# A helical minibinder against an archaeal winged helix-turn-helix regulator

A surface rich in lysine, arginine, histidine and serine poses a chemical problem for a binder. Its polar groups are already well solvated, so burying them costs energy that pairing and packing must repay. The target here, a winged helix-turn-helix transcriptional regulator from Archaea, presented such a surface to a 91-residue minibinder.

Target sequence: MSSFSGLPKFVTSSEVRRKLLGHLAKEAMTPTELASIEKKHISHVSRALAELKAQGLVEPVFAQSREKYYRATHHGLSLYQSVLNSPK

Starting binder sequence: SLERIRILKQQLAEVNAILDPNYAQVDPLDKQIDELEEQAAGASGEEAARLAAEIARLQAQINKIYDPMLPYYRLRMKLDDEIDRLEAALQ

Co-folded model of the target and the binder:
């Protein structure tokens, strides 16, 4: 079974996943920046990014920096737009 | 190389196994915070102050769980970064 049928719920069931995907749909950000914006522990953000990445919703962006950036993939952008149009 | 990626992924799995119980302890606390934050958005005065205090208490519990394990979380991030760099180099 494809995990795609459960992806809207995967995103909406976690405020951390939903909000991180929303930020990354707008611009590439580091885990430290995301933790600061969302007032969450860096460990929680790191796990949520790994979960989103495993589903193909975000991807790493390599730059000259100590910490890599992430951004939403095209699939992640599309899913986020779908979630915005649905009630919680 | 593919062999180095395999070795790093095995190391990542070992670190994740160490960290998974901590995440399981934190998940329900974080959900409680999310619910309280929704309530706080509709609250004012003394009720908003009470909700803010409870959120702070739950956040302190989360920090107590995560902070001692920060070296493992940093290791996880380094392993993930190296795997991503090596996989990108194969593409």
């Amino acid at each position: 079974m494809s995990s795609f049928s459960g992806l809207p719920k995967f995103v909406t069931s976690s405020e951390v996943r939903r909000k991180l995907l929303g930020h990354l749909a707008k611009e590439a950000m580091t885990p430290t920046e995301l933790a600061s914006i969302e007032k969450k522990h860096i460990s929680h953000v790191s796990r949520a990014l790994a979960e989103l990445k495993a589903q193909g919703l975000v991807e790493p962006v390599f730059a000259q920096s100590r910490e890599k950036y992430y951004r939403a993939t095209h699939h992640g952008l599309s899913l986020y737009q779908s979630v915005l149009n649905s009630p919680k | 190389s593919l062999e180095r990626i395999r070795i790093l992924k095995q190391q990542l799995a070992e670190v994740n196994a160490i960290l998974d119980p901590n995440y399981a302890q934190v998940d329900p606390l974080d959900k409680q915070i999310d619910e309280l934050e929704e309530q706080a958005a509709g609250a004012s005065g003394e009720e908003a102050a009470r909700l803010a205090a409870e959120i702070a208490r739950l956040q302190a519990q989360i920090n107590k769980i995560y902070d001692p394990m920060l070296p493992y979380y940093r290791l996880r991030m380094k392993l993930d970064d190296e795997i991503d760099r090596l996989e990108a180099a194969l593409q």

Every structure and effect on binding below is a model's presumably reasonable guess, and none was measured.

In the starting model, binder helix 1 touched the target's Glu15, Lys40, His44 and Arg47. Helix 2 ran from the target's His41, past Ser43 and Ser46, to Lys53, Phe62 and Lys68. Each step was compared with the parent sequence, meaning the best design up to that point.

## Helix 2, from the histidines to the lysines

The thing to know about step 1, M69K, is that it was predicted to leave the interaction with the target about the same. Neither the binder's Met69 nor the lysine made a steady target contact, so the new charge presumably had little to act on. The swap was not kept.

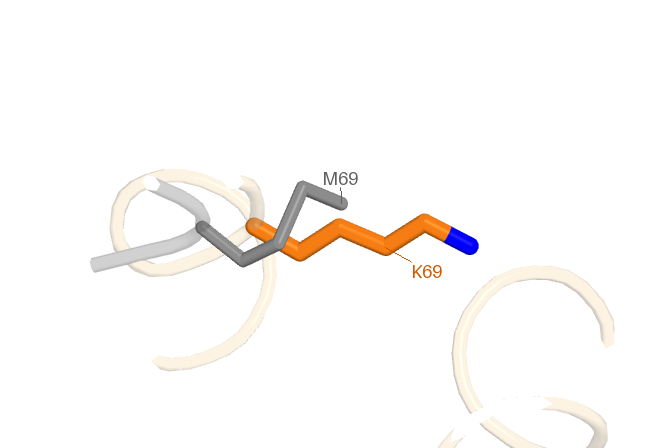
M69K, with no target residue near enough to draw; in close-ups the old side chain is gray, the new one orange and target residues blue. These views use one predicted model apiece and draw its polar contacts as dashes; the text goes by what most predictions agree on, which may be fewer bonds.

In step 2, L70R in the binder was expected to lower affinity sharply. Leu70 had only grazed the target's His41, Ile42 and Ser43, yet with arginine the model could not place the binder reliably. A long, charged side chain may be hard to accommodate so close to this patch. Leucine stayed.

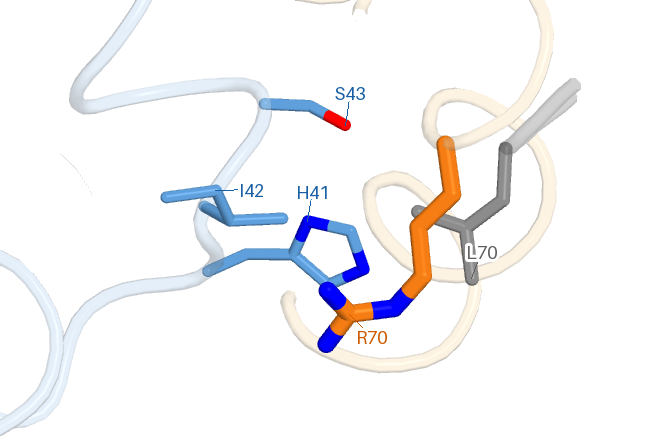
L70R, laid onto the earlier pose, with target His41, Ile42 and Ser43.

Judged against the parent sequence, D84M in step 3 conferred greatly diminished predicted binding. The binder's Asp84 had formed salt bridges with target Lys53 and Lys68 while resting against Pro60 and Phe62. Methionine could offer packing but no charge, and the binding geometry became uncertain, suggesting that the carboxylate mattered. The swap was dropped.

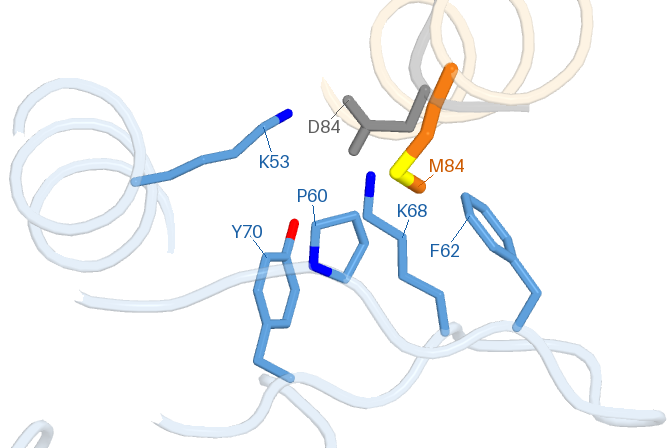
D84M, laid onto the earlier pose, with target Lys53, Pro60, Phe62, Lys68 and Tyr70.

With Y66F/D67R in step 4, the binder was expected to bind far less tightly. Its Tyr66 had lain against target His41, Ser43 and His44, and its Asp67 had hydrogen-bonded to His41. The pair removed a hydroxyl and reversed a charge, leaving no dependable complex. Either change could have been responsible, and neither was kept.

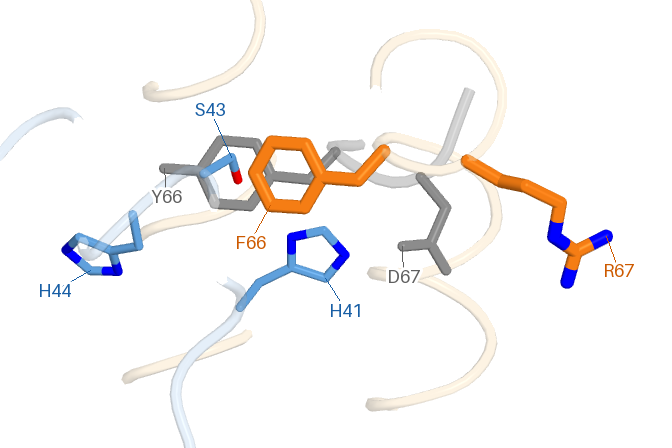
Y66F/D67R, with target His41, Ser43 and His44.

Introduced into the binder in step 5, I33V/L70F gave a predicted affinity that was compromised. Ile33 had only brushed target Lys40, and Leu70 sat lightly on the patch around His41. The variant's placement was uncertain. A rigid ring at position 70 may have crowded the patch, though the valine could also have contributed. Both were discarded.

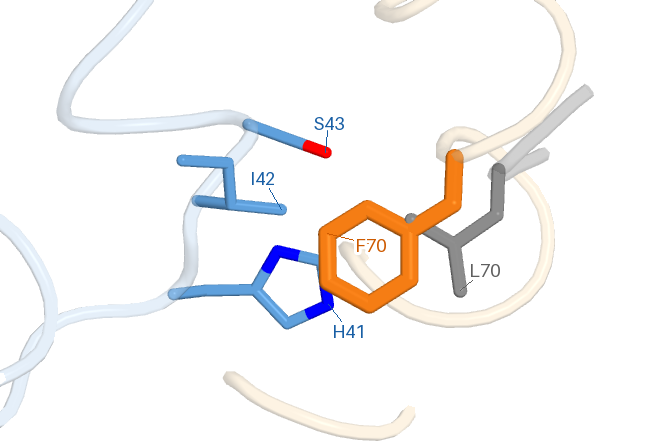
L70F, laid onto the earlier pose, with target His41, Ile42 and Ser43.

Step 6, Y66S/D84H, greatly weakened the modelled interaction. Serine removed the binder's ring from the target's histidines, while histidine removed the negative charge facing target Lys53 and Lys68. No trustworthy arrangement emerged, and the loss could not be divided between the two sites. The parent sequence stood.

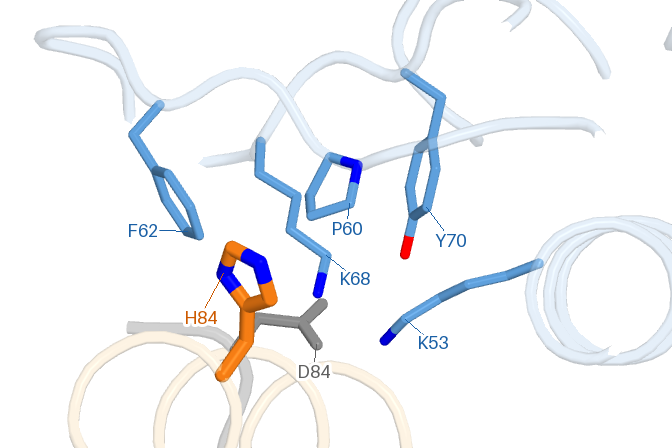
D84H, laid onto the earlier pose, with target Lys53, Pro60, Phe62, Lys68 and Tyr70.

## The aspartates of helix 1

In step 7, D27G/D30L was expected to lower affinity steeply. The binder's Asp27 had no steady partner, but Asp30 had paired with target Lys40 and leaned on His44. Leucine cannot form that salt bridge, and glycine tends to loosen a helix. Either might explain why the model found no convincing complex, and the pair was rejected.

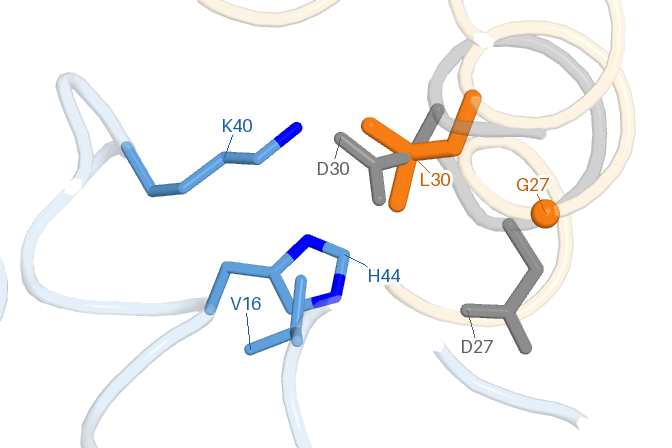
D27G/D30L, laid onto the earlier pose, with target Val16, Lys40 and His44.

Against the parent sequence, D27L/M77V in step 8 conferred much poorer predicted binding, again without a reliable placement. The binder's Met77 had reached target Ser46, and valine is shorter and less suited to a helix. Losing Asp27 also removed negative charge near a basic surface, which could matter even without direct contact. Neither swap was carried forward.

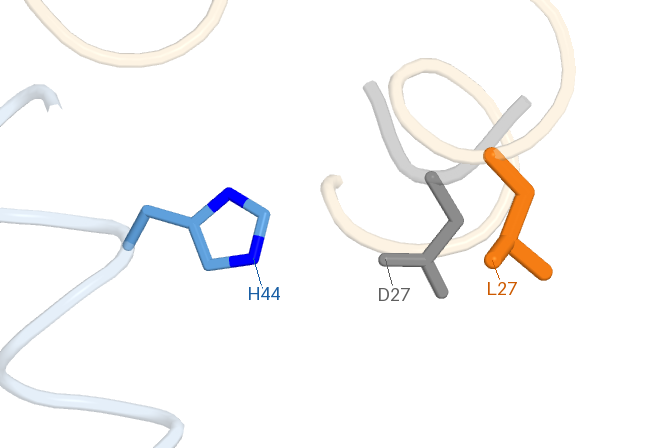
D27L, laid onto the earlier pose, with target His44.

## Around the target's Glu15, Ser43 and Ser46

With D34Y/R76S in step 9, the binder was expected to bind about as tightly as before. Its Tyr34 rested on target Glu15 as Asp34 had, while Ser76 gave up the hydrogen bond from Arg76 to target Ser46. That bond was apparently dispensable, unless the two swaps offset each other. The parent sequence was retained.

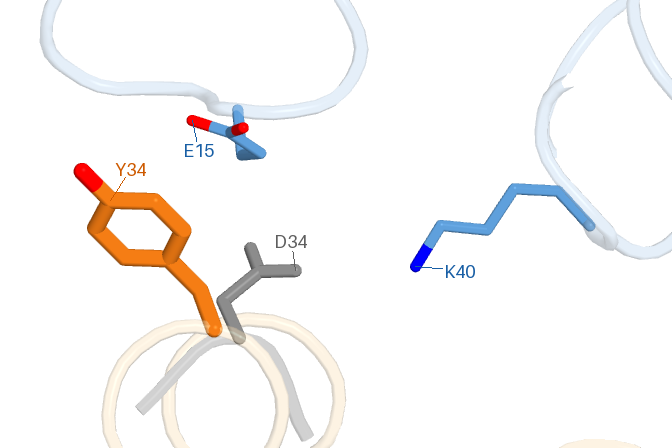
D34Y, with target Glu15 and Lys40.

Introduced alone in step 10, Y66T gave a severely compromised predicted affinity. Threonine keeps a hydroxyl but cannot span the target's His41, Ser43 and His44 as the binder's tyrosine had, and the model no longer settled on a complex. This pointed to a need for the large ring, so tyrosine stayed.

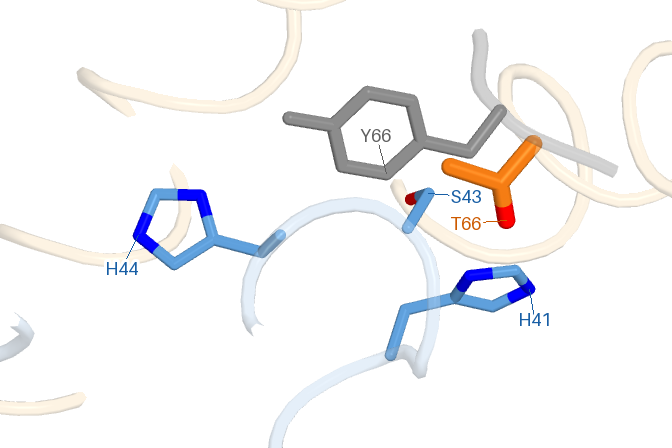
Y66T, with target His41, Ser43 and His44.

The thing to know about step 11, Y73V/R76Y, is that it greatly strengthened the predicted interaction. The binder's Val73 still touched target Ser43, with less bulk than tyrosine. Tyr76 exchanged arginine's hydrogen bond to target Ser46 for packing against Ala50. An exposed methyl group suits an aromatic partner, and shedding a positive charge may have helped near a basic target, but neither swap was tested alone. The pair entered the parent sequence.

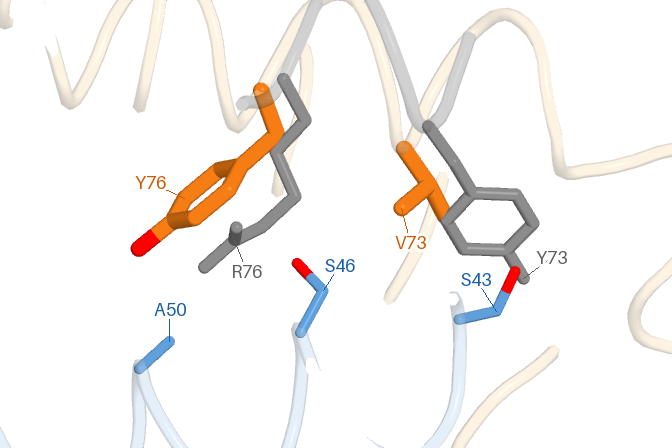
Y73V/R76Y, with target Ser43, Ser46 and Ala50.

## The lysine pair, Arg47 and the His41 patch

In step 12, N63K/D80Q was expected to lower affinity drastically. The binder's Asp80 had bridged target Lys53 and Lys68 and hydrogen-bonded to target Tyr70, whereas Asn63 had only skimmed His41. Glutamine cannot make salt bridges, and lysine added positive charge, so both swaps plausibly worsened the electrostatic match. The variant had no well-defined placement and was dropped.

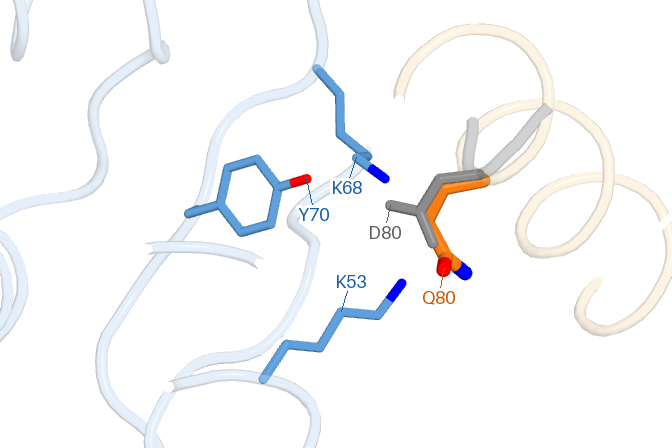
D80Q, laid onto the earlier pose, with target Lys53, Lys68 and Tyr70.

Judged against the parent sequence, Y23N in step 13 conferred improved predicted binding. Like Tyr23, the binder's Asn23 packed against target Arg47 and shared a backbone hydrogen bond with it. The unchanged contacts did not explain the gain, though they showed that no ring was needed to make them. Asn23 was carried forward.

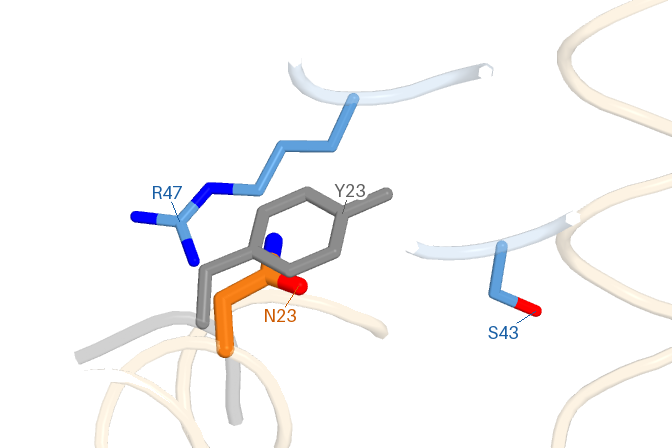
Y23N, with target Ser43 and Arg47.

With L70A in step 14, the binder was expected to bind less tightly. Its Leu70 now packed on target His41, and alanine was too short to hold that contact. Together with the arginine result, this suggested a place for a medium-sized nonpolar side chain. Leucine was retained.

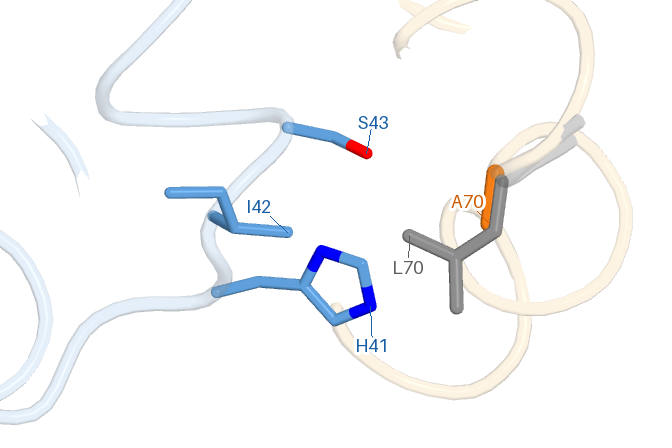
L70A, with target His41, Ile42 and Ser43.

Introduced in step 15, E14A/V73F gave a reduced predicted affinity. Binder position 14 had no steady target contact either way, and Phe73 touched target Ser43 just as valine had. The contacts offered no explanation. A preference for less bulk at 73 would fit step 11 too, but both steps involved a second swap. The pair was set aside.

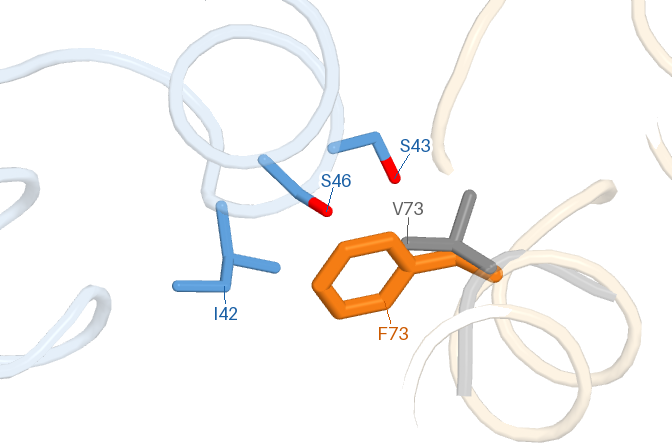
V73F, with target Ile42, Ser43 and Ser46.

## The periphery and the helix 2 contact face

Step 16, N22A/E82Q, strengthened the modelled interaction. Neither binder position made steady contact with the target before or after. Elsewhere, the binder's Asp81 lost its salt bridge and packing with target Lys68, and its Glu37 came near the like-charged target Glu15, so the contacts did not account for the gain. Alanine's greater helix propensity is one possible cause. Both swaps joined the parent sequence.

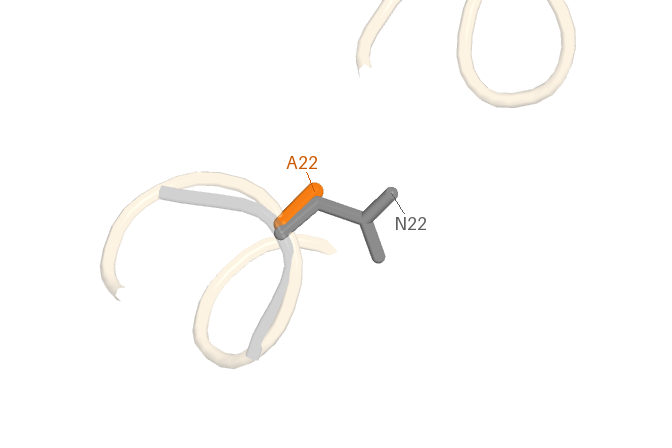
N22A, with no target residue near enough to draw.

In step 17, I33A/D84P was expected to lower affinity. The binder's Ala33 lost a faint touch on target Lys40, and Pro84 kept none of aspartate's contacts with target Lys53, Pro60, Phe62 and Lys68. Binder Tyr76, Met77 and Ala88 also lost their packing, although Asp30 gained a hydrogen bond to target His44. Proline probably distorted helix 2 as well as removing the charge. Neither swap was kept.

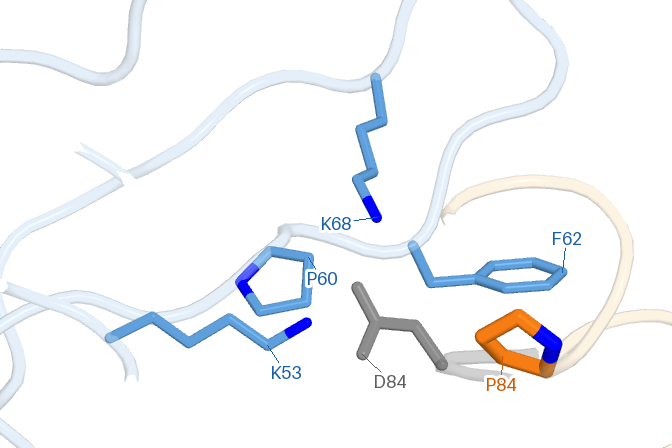
D84P, with target Lys53, Pro60, Phe62 and Lys68.

Compared with the parent sequence, Y66H in step 18 conferred greatly diminished predicted binding. The binder's His66 still packed on target His41, Ser43 and His44. Binder Asp30 gained a hydrogen bond to His44 and Glu37 moved away from target Glu15, but Gln59 lost its hydrogen bond to target Lys40 and Met77 slipped off Ser46. The smaller, more polar ring may have seated the helix less well despite touching the same residues. Tyrosine stayed.

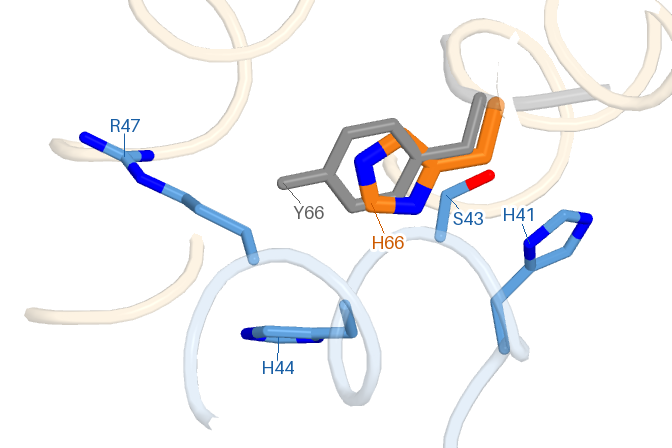
Y66H, with target His41, Ser43, His44 and Arg47.

With I62W/L70M in step 19, the binder was expected to bind far less tightly. Its Ile62 had just reached target His44, and Leu70 had rested on His41. Tryptophan may have been too bulky, or methionine a poorer fit, but with no credible complex the causes could not be separated. The pair was rejected.

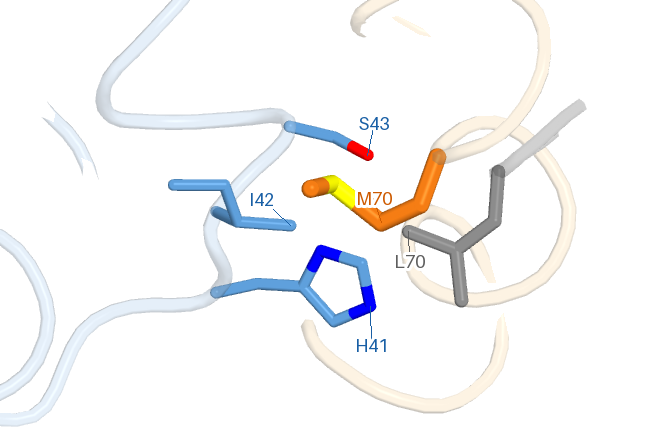
L70M, laid onto the earlier pose, with target His41, Ile42 and Ser43.

## The whole interface

The best design came from step 16 and carried N22A/Y23N/Y73V/R76Y/E82Q. Its predicted binding was far better than that of the starting binder, and its interface was modelled with confidence.

Final binder sequence: SLERIRILKQQLAEVNAILDPANAQVDPLDKQIDELEEQAAGASGEEAARLAAEIARLQAQINKIYDPMLPYVRLYMKLDDQIDRLEAALQ

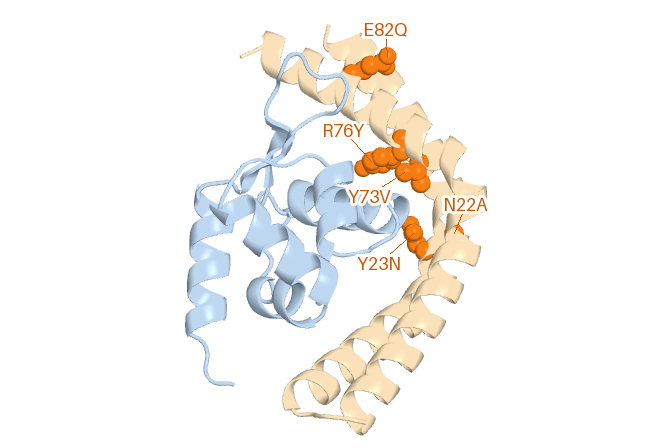
The final complex, with the target pale blue, the binder pale orange and side chains that differ from the start as orange spheres.

At the target's His41, Ser43 and His44, the predictions favored a large aromatic side chain at binder position 66, specifically tyrosine, with leucine beside it at 70. Binder Asp67 added a hydrogen bond to His41. Threonine or histidine at 66 and arginine or alanine at 70 were each unfavorable on their own.

At the target's Lys53 and Lys68, the predictions favored carboxylates at binder positions 80 and 84, with the clearest evidence for Asp84. Between these two regions they preferred the binder's Val73 and Tyr76 as a pair, against target Ser43 and Ala50, with Met77 left in place on Pro31 and Ser46.

On binder helix 1, the predictions favored asparagine over tyrosine at 23, beside target Arg47. They also favored keeping Asp27 and Asp30, which ended up pairing with Arg47 and packing on His44, though neither was tested alone. Away from the interface, Ala22 and Gln82 were preferred together. The changes to avoid, on these predictions, were removing the aspartates that face basic target residues, adding positive charge near His41, and putting proline in the contact face of helix 2.